Fitting a minibinder to a bacterial lipocalin

How does a small helical protein grip a surface that is oily in one place and charged in the next? The target, an apolipoprotein D and lipocalin family protein from Cyclobacteriaceae, sets aromatic and aliphatic side chains beside glutamates and exposed backbone. Covering the oily groups is generally favorable, but burying their polar neighbors without a partner has a cost.

The target sequence: MKKILFVVLLALPILTACKEDEKPDEEAFIFGQWNLQCEGNCIQIYKFEGGKLYEDNMRSFREAPIIVYKTTPMDSRYWALGQELEDSFPKDYLMPRGLQFIACSNCVEEGGYYLAFEREAEIIWWQVGRIPELWPEEIRPFMEKMIETMRQFPPQQ

The starting 64-residue minibinder: MSEELREALRELLRIAERSPDPRKRKSARRTYEALERYFDETGSDDAYALFIARQVVAFLARRR

The predicted pose of the binder on its target:
């Protein structure tokens, strides 16, 4: 008699239990960019939460030290882009490393890209510099997609 | 270092050491350590660090 059948049977109940009653925690995916040297609206930050996309309600980096978001979501035609971008996030590379500053040698002068996940009692964030040649290859496709995605969004008011 | 940033860093440490929630302690500690390294490496402008520190403090303070 093969012991392989016993191992397979044990794995099946675990897999089923993990799927059954699990409701995901409320999770927000935050992405965008900001610049320290601009006047007026230097911030372009978005929140993807609950299947909807929200743009920031910031006037300037220096006047609002925390990100404030509009309460009305963006037009629903943009929501799928937020989902597609989150789905492409390189979690296998970024989550276990706990990297916070990535390729950020000149973020002081030029600002950079901000990424975060927010859920229940946890916030994980990354700041990525603006020099693409310095980006790890593991994040490059995502960073390119994010920049292109943001270019499709309407101008912020 | 500005007083505003110094205050935000103190709050991060307080959360890292005293929050009853171990996930909040871990998030605050990771952020504090990342900002400390960034300052050590760059001598960076406080405005950038203050933004990050305040976001994390505000988020972790929302719930017990």
């Amino acid at each position: 008699m093969k012991k392989i059948l016993f191992v397979v049977l044990l794995a099946l109940p675990i897999l089923t239990a993990c799927k059954e009653d699990e409701k995901p925690d409320e999770e927000a995916f935050i992405f965008g960019q900001w610049n320290l040297q601009c006047e007026g609206n230097c911030i372009q930050i978005y929140k993807f939460e609950g299947g909807k996309l929200y743009e920031d309600n910031m006037r300037s980096f220096r006047e609002a030290p925390i990100i404030v978001y509009k309460t009305t979501p963006m037009d629903s035609r943009y929501w799928a882009l937020g989902q597609e971008l989150e789905d492409s996030f390189p979690k296998d590379y970024l989550m276990p490393r706990g990297l916070q500053f990535i390729a950020c040698s000149n973020c002081v002068e030029e600002g950079g890209y901000y990424l975060a996940f927010e859920r229940e009692a946890e916030i994980i964030w990354w700041q990525v510099g603006r020099i693409p040649e310095l980006w790890p290859e593991e994040i490059r496709p995502f960073m390119e997609k994010m920049i292109e995605t943001m270019r499709q969004f309407p101008p912020q008011q | 270092m500005s007083e505003e940033l110094r205050e935000a860093l103190r709050e991060l440490l307080r959360i890292a050491e005293r929050s009853p929630d171990p996930r909040k302690r871990k998030s605050a500690r990771r952020t504090y350590e990342a900002l400390e390294r960034y300052f050590d490496e760059t001598g960076s402008d406080d405005a950038y660090a203050l933004f990050i520190a305040r976001q994390v403090v505000a988020f972790l303070a929302r719930r017990r």

All structures and binding effects here are computed, not measured. The binder meets the target through its second and third helices. Each variant is compared with the parent sequence, meaning the best design so far, and its swaps carry forward only if it improves on that parent.

Where D21N+A34L is made, predicted affinity slips. The binder's loop position 21 only grazes target Ala121 with either side chain. On helix 2, Leu34 keeps alanine's contact with target Trp125 and reaches Leu99, but elsewhere binder Arg23 leaves target Ala121 and binder Tyr48 loses its hydrogen bond to target Trp34. Neither swap can be blamed alone.

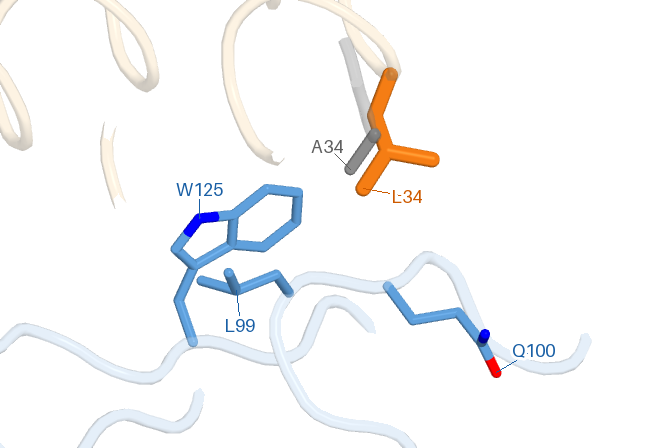
A34L beside target Leu99, Gln100 and Trp125, with the old side chain gray, the new one orange and the target's residues blue. The close-ups each come from a single predicted structure, whose polar contacts are dashed; the discussion ignores those that don't recur across predictions.

For A47S+F59Y, the predicted call is little change in binding. Ser47 on the binder's helix 3 gives up alanine's contact with target Phe61. Farther along, binder Tyr59 retains an aromatic ring and adds hydrogen bonds to the target backbone at Arg119 and Glu120. Gain and loss may cancel, or both may be small. The parent sequence stays.

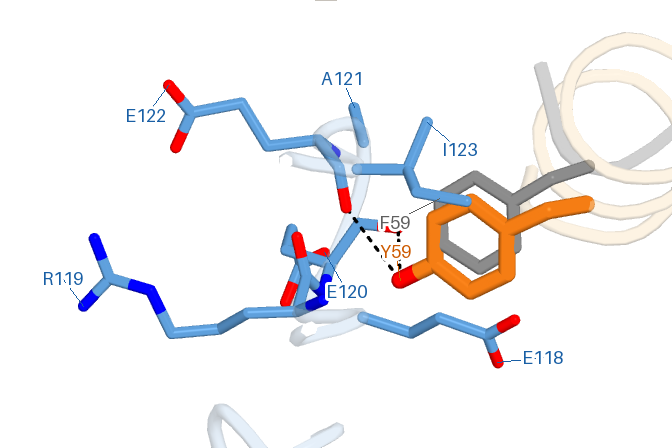
F59Y against the target stretch from Glu118 to Ile123.

K24W+F51V seems not to matter for modelled binding. The binder's Trp24 touches target Ala121, just as lysine did. On helix 3, the smaller Val51 loses target Ile67 but holds Trp34 and Phe61, while binder Ile52 picks up target Trp34 and Phe101, perhaps compensating. Neither swap is kept.

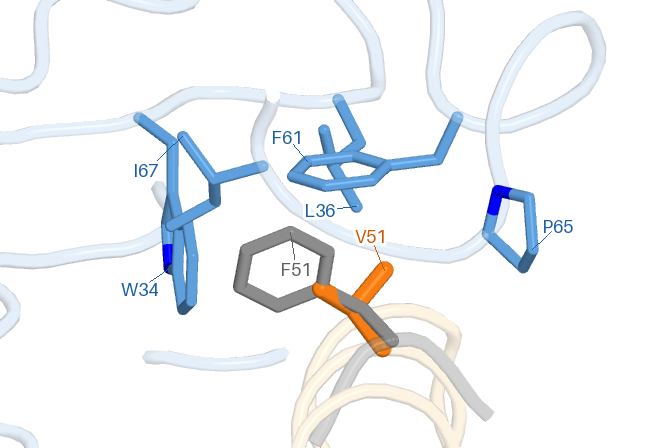
F51V near target Trp34, Phe61 and Ile67.

All told, the I52T+F59M variant is predicted to bind far more weakly. Binder Ile52 lay against target Tyr114 and Trp125; threonine loses Tyr114, though it hydrogen-bonds to target Gln127. Binder Met59 loses the phenylalanine's contact with target Arg119. Helix 3 has shed both hydrophobic bulk and a flat ring, which plausibly costs more than the new bond repays.

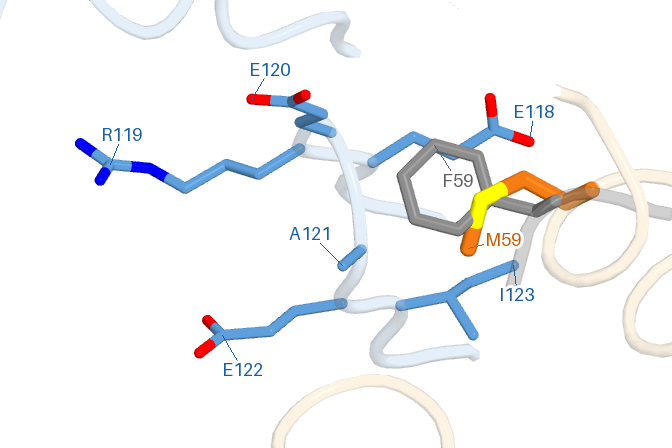
F59M alongside target Glu118, Arg119, Glu122 and Ile123.

The T31I+Y48T pair sharply reduces computed affinity. On helix 2, binder Thr31 touched and hydrogen-bonded to target Trp125. Isoleucine has no hydroxyl and meets target Leu99 instead, while binder Ser27 loses its bond to the target's Ile123 backbone. Binder Thr48 gains a backbone bond to target Cys107 but loses Leu36 and the bond to Trp34. Either site could account for the drop.

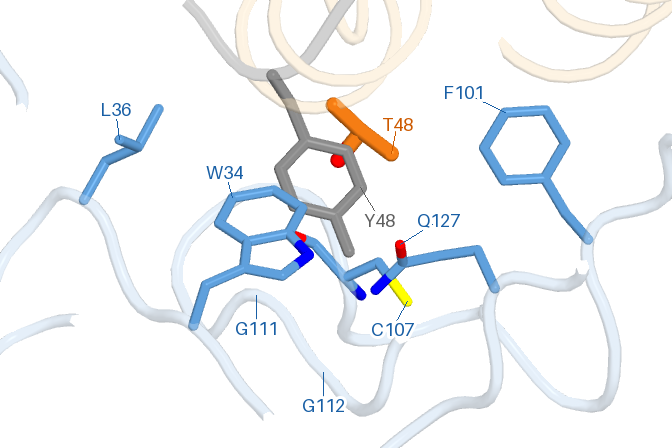
Y48T among target Trp34, Leu36, Phe101, Cys107 and Gln127.

With R23H+I52L, the binder's expected affinity falls. Its His23 stays against target Ala121 but lacks arginine's salt bridge to Glu120. Its Leu52 keeps target Tyr114 and Trp125 and adds Phe101. The lost charge pair or leucine's different branching could matter, and the contacts do not settle which.

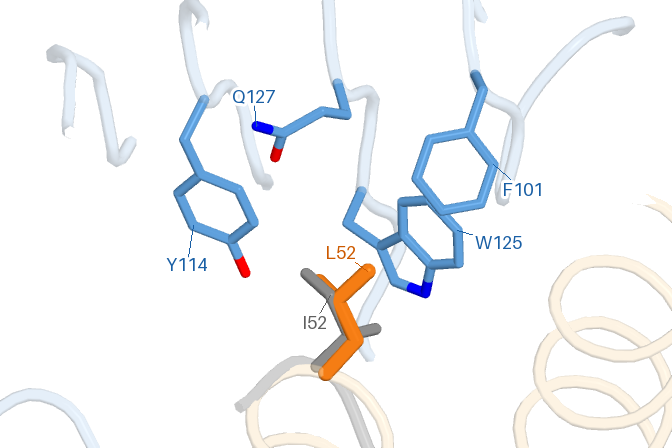
I52L near target Phe101, Tyr114 and Trp125.

The prediction for D46S+Y48I is enhanced binding. The binder's loop residue Asp46 had no lasting target contact, whereas serine rests against target Val108. Binder Ile48 keeps target Trp34, Cys107 and Gln127, giving up Leu36, Phe101 and tyrosine's hydrogen bond. A compact hydrophobe may suit this spot, or removing the nearby charge may be what helps. Both swaps enter the parent sequence.

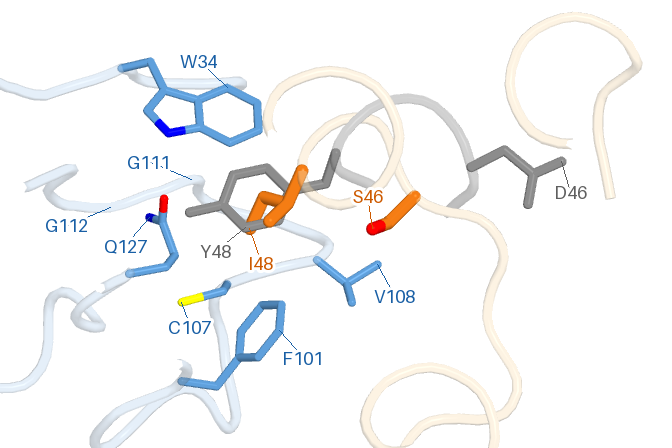
D46S+Y48I with target Trp34, Cys107, Val108 and Gln127.

F59D+R63Y seems to hurt predicted binding badly. The binder's Phe59 spread across target Glu118, Arg119, Glu120, Glu122 and Ile123. Aspartate keeps only Glu118 and Ile123 and sets its negative charge near that glutamate, a likely repulsion. In the binder's tail, Tyr63 gains target Ala121 but loses arginine's hydrogen bond to the Glu120 backbone.

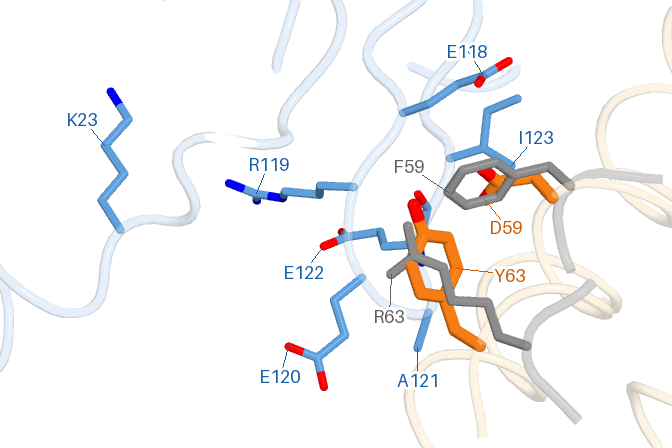
F59D+R63Y along target residues Glu118 through Ile123.

On balance, the R54K+L60S variant is modelled as a weaker binder. On helix 3, Lys54 meets target Pro65, where arginine only brushed Ile66. Binder Ser60, however, abandons leucine's contact with target Ile123, and binder Leu35 parts from target Trp125. Reduced hydrophobic contact is a reasonable explanation, though the swaps are not separated.

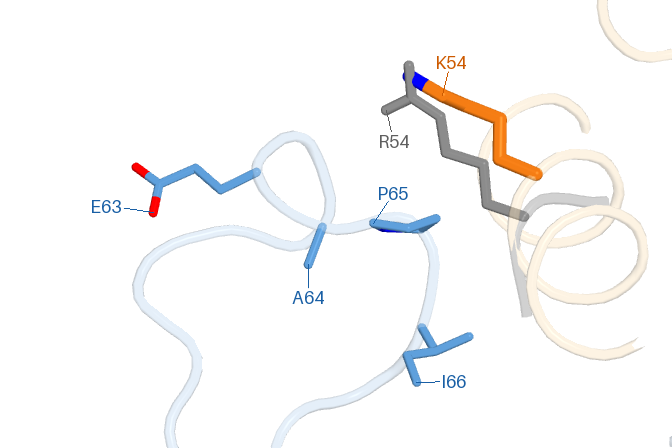
R54K beside target Pro65 and Ile66.

The L35W+F59K combination greatly reduces predicted affinity. Binder Lys59 forms a salt bridge with target Glu118, yet loses Arg119, Glu120 and Glu122. On helix 2, the bulky Trp35 trades target Trp125 for Val108, and binder Arg23 loses its hold on target Glu120 and Ala121. A complementary charge apparently cannot offset these combined losses.

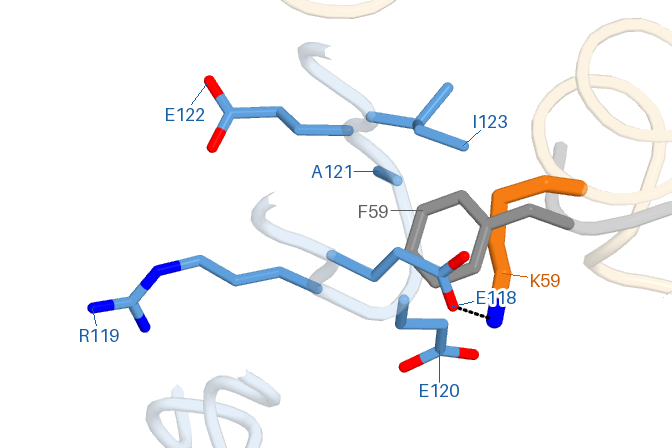
F59K facing target Glu118, Glu120, Glu122 and Ile123.

When T31V+R54A is introduced, computed affinity drops steeply. Valine is nearly threonine's shape, with a methyl replacing the hydroxyl, but binder Val31 loses both the hydrogen bond and the contact with target Trp125 and touches Leu99, as isoleucine did. Binder Ala54 reaches target Pro65. Since the arginine it replaces had little contact, suspicion falls on the missing hydroxyl.

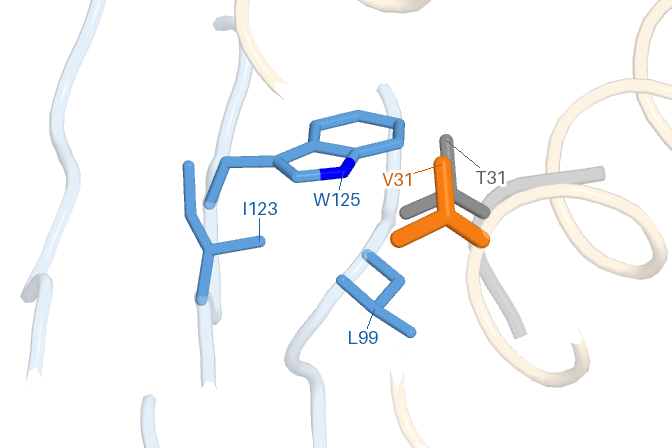
T31V near target Leu99, Ile123 and Trp125.

For D21I+A34H, the computed verdict is reduced binding. Binder position 21 again just skims target Ala121. Binder His34 stays on target Trp125 and exchanges Gln100 for Leu99, hydrogen-bonding to its backbone. The contacts show no obvious defect. Both larger residues tried at binder position 34 may crowd the helix, but each came with a swap at 21.

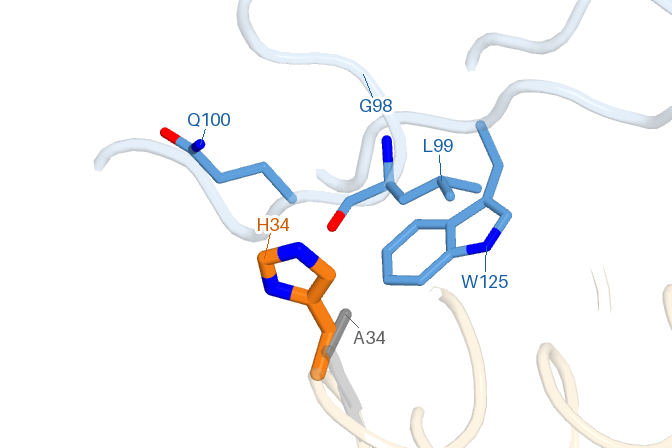
A34H next to target Leu99, Gln100 and Trp125.

R54Y+A58I appears to hurt modelled binding. On the binder's helix 3, Tyr54 lies against target Pro65 and Ile66, more contact than arginine made, and Ile58 touches target Ile66 as alanine did. These contacts do not explain the decline.

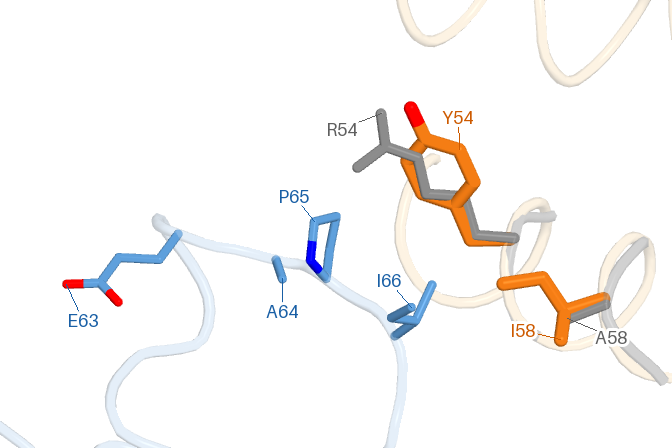
R54Y+A58I beside target Pro65 and Ile66.

Overall, the T31V+R63A variant is expected to bind much more weakly. Binder Val31 once more leaves target Trp125 for Leu99, while binder Ala63 loses the backbone bond to target Glu120 and hardly reaches that loop. Every variant lacking the Thr31 hydroxyl has fared far worse, whatever the companion swap, which suggests that this group helps seat helix 2.

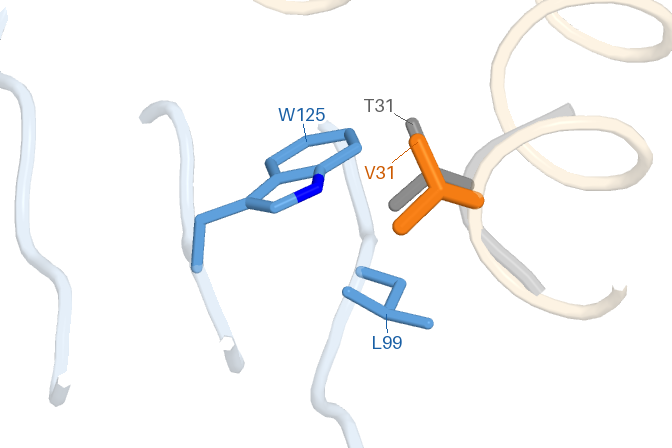
T31V with target Leu99 and Trp125.

The L35V+R63F pair enhances predicted affinity. Binder Val35 keeps target Trp125 and releases Phe101, which binder Ala34 now touches, and binder Tyr38 gains a hydrogen bond to the target's Cys104 backbone. In the tail, Phe63 trades arginine's backbone bond for a ring against target Glu120 and Ala121. The smaller valine may let helix 2 settle, or the ring may supply the gain, which comes despite binder Arg23 losing its salt bridge. Both swaps join the parent sequence.

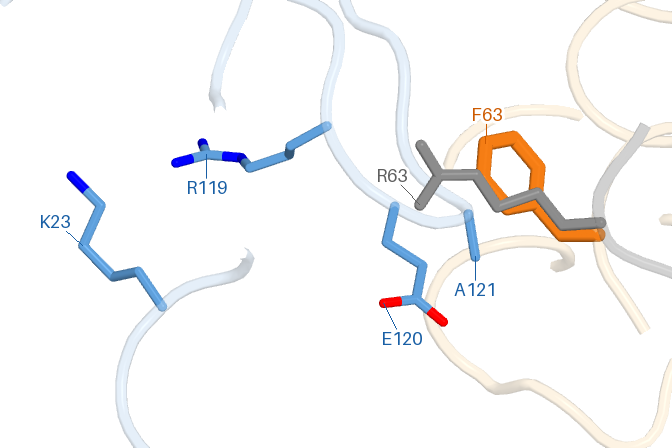
R63F against target Arg119, Glu120 and Ala121.

Where Q55N is made, modelled affinity climbs, and here a single swap earns the credit. On helix 3, binder Asn55 preserves glutamine's contact with target Ile66 and its hydrogen bond to the Ile67 backbone, while dropping a bond to target Glu118. No new contact explains the gain, though a shorter amide may give up less flexibility on binding. The swap is kept.

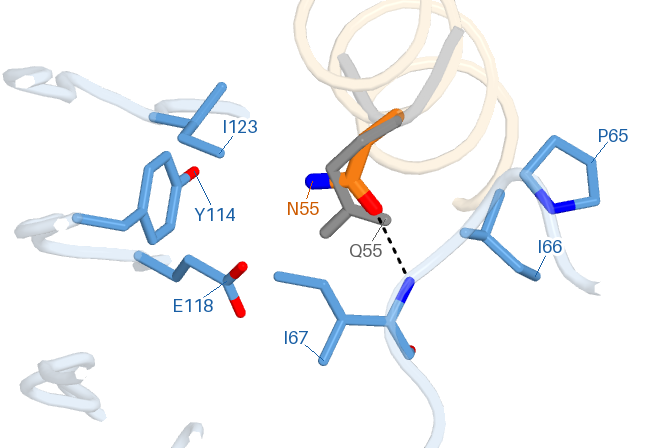
Q55N near target Ile66, Ile67 and Glu118.

The best design overall carries L35V+D46S+Y48I+Q55N+R63F. It is predicted to bind far better than the starting design, and its interface is modelled with confidence.

Its sequence: MSEELREALRELLRIAERSPDPRKRKSARRTYEAVERYFDETGSDSAIALFIARNVVAFLARFR

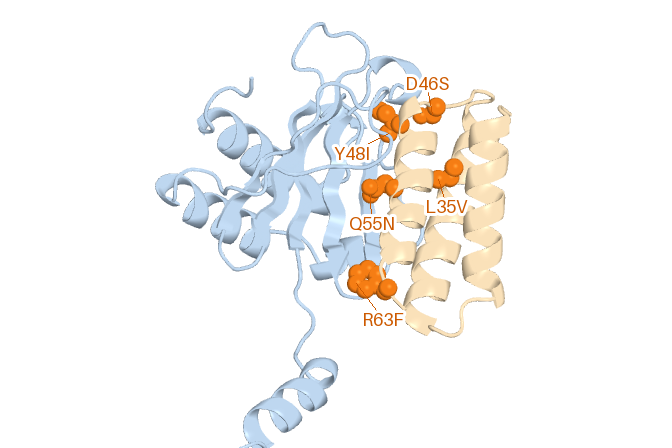
The whole final complex, with the target pale blue, the binder pale orange and side chains that differ from the start as orange spheres.

What, then, does this target want? On the binder's helix 2, the predictions favor threonine at 31, hydrogen-bonded to target Trp125, and modest hydrophobes at 34 and 35, both of which touch target Phe101 and Trp125 in the final model. Binder Ser27 and Tyr38 flank them with bonds to the target backbone.

Along helix 3, they favor serine at 46 in the preceding loop, then isoleucines at 48 and 52 against target Trp34, Tyr114 and Trp125. Binder Phe51 makes broad contact, though a variant with valine there holds level. Position 55 does better with the short amide of asparagine, bonded to the target's Ile67 backbone. Aromatic rings at binder positions 59 and 63 suit the target's Glu118 to Ile123 stretch, acidic as it is.

The predictions argue against removing the binder's hydroxyl at 31, replacing its ring at 59 with a charged or flexible chain, making 52 or 60 polar, and adding bulk at 34 or 35. Those warnings come from paired swaps, so they are firmest at 31 and 59, where large losses recur with different partners.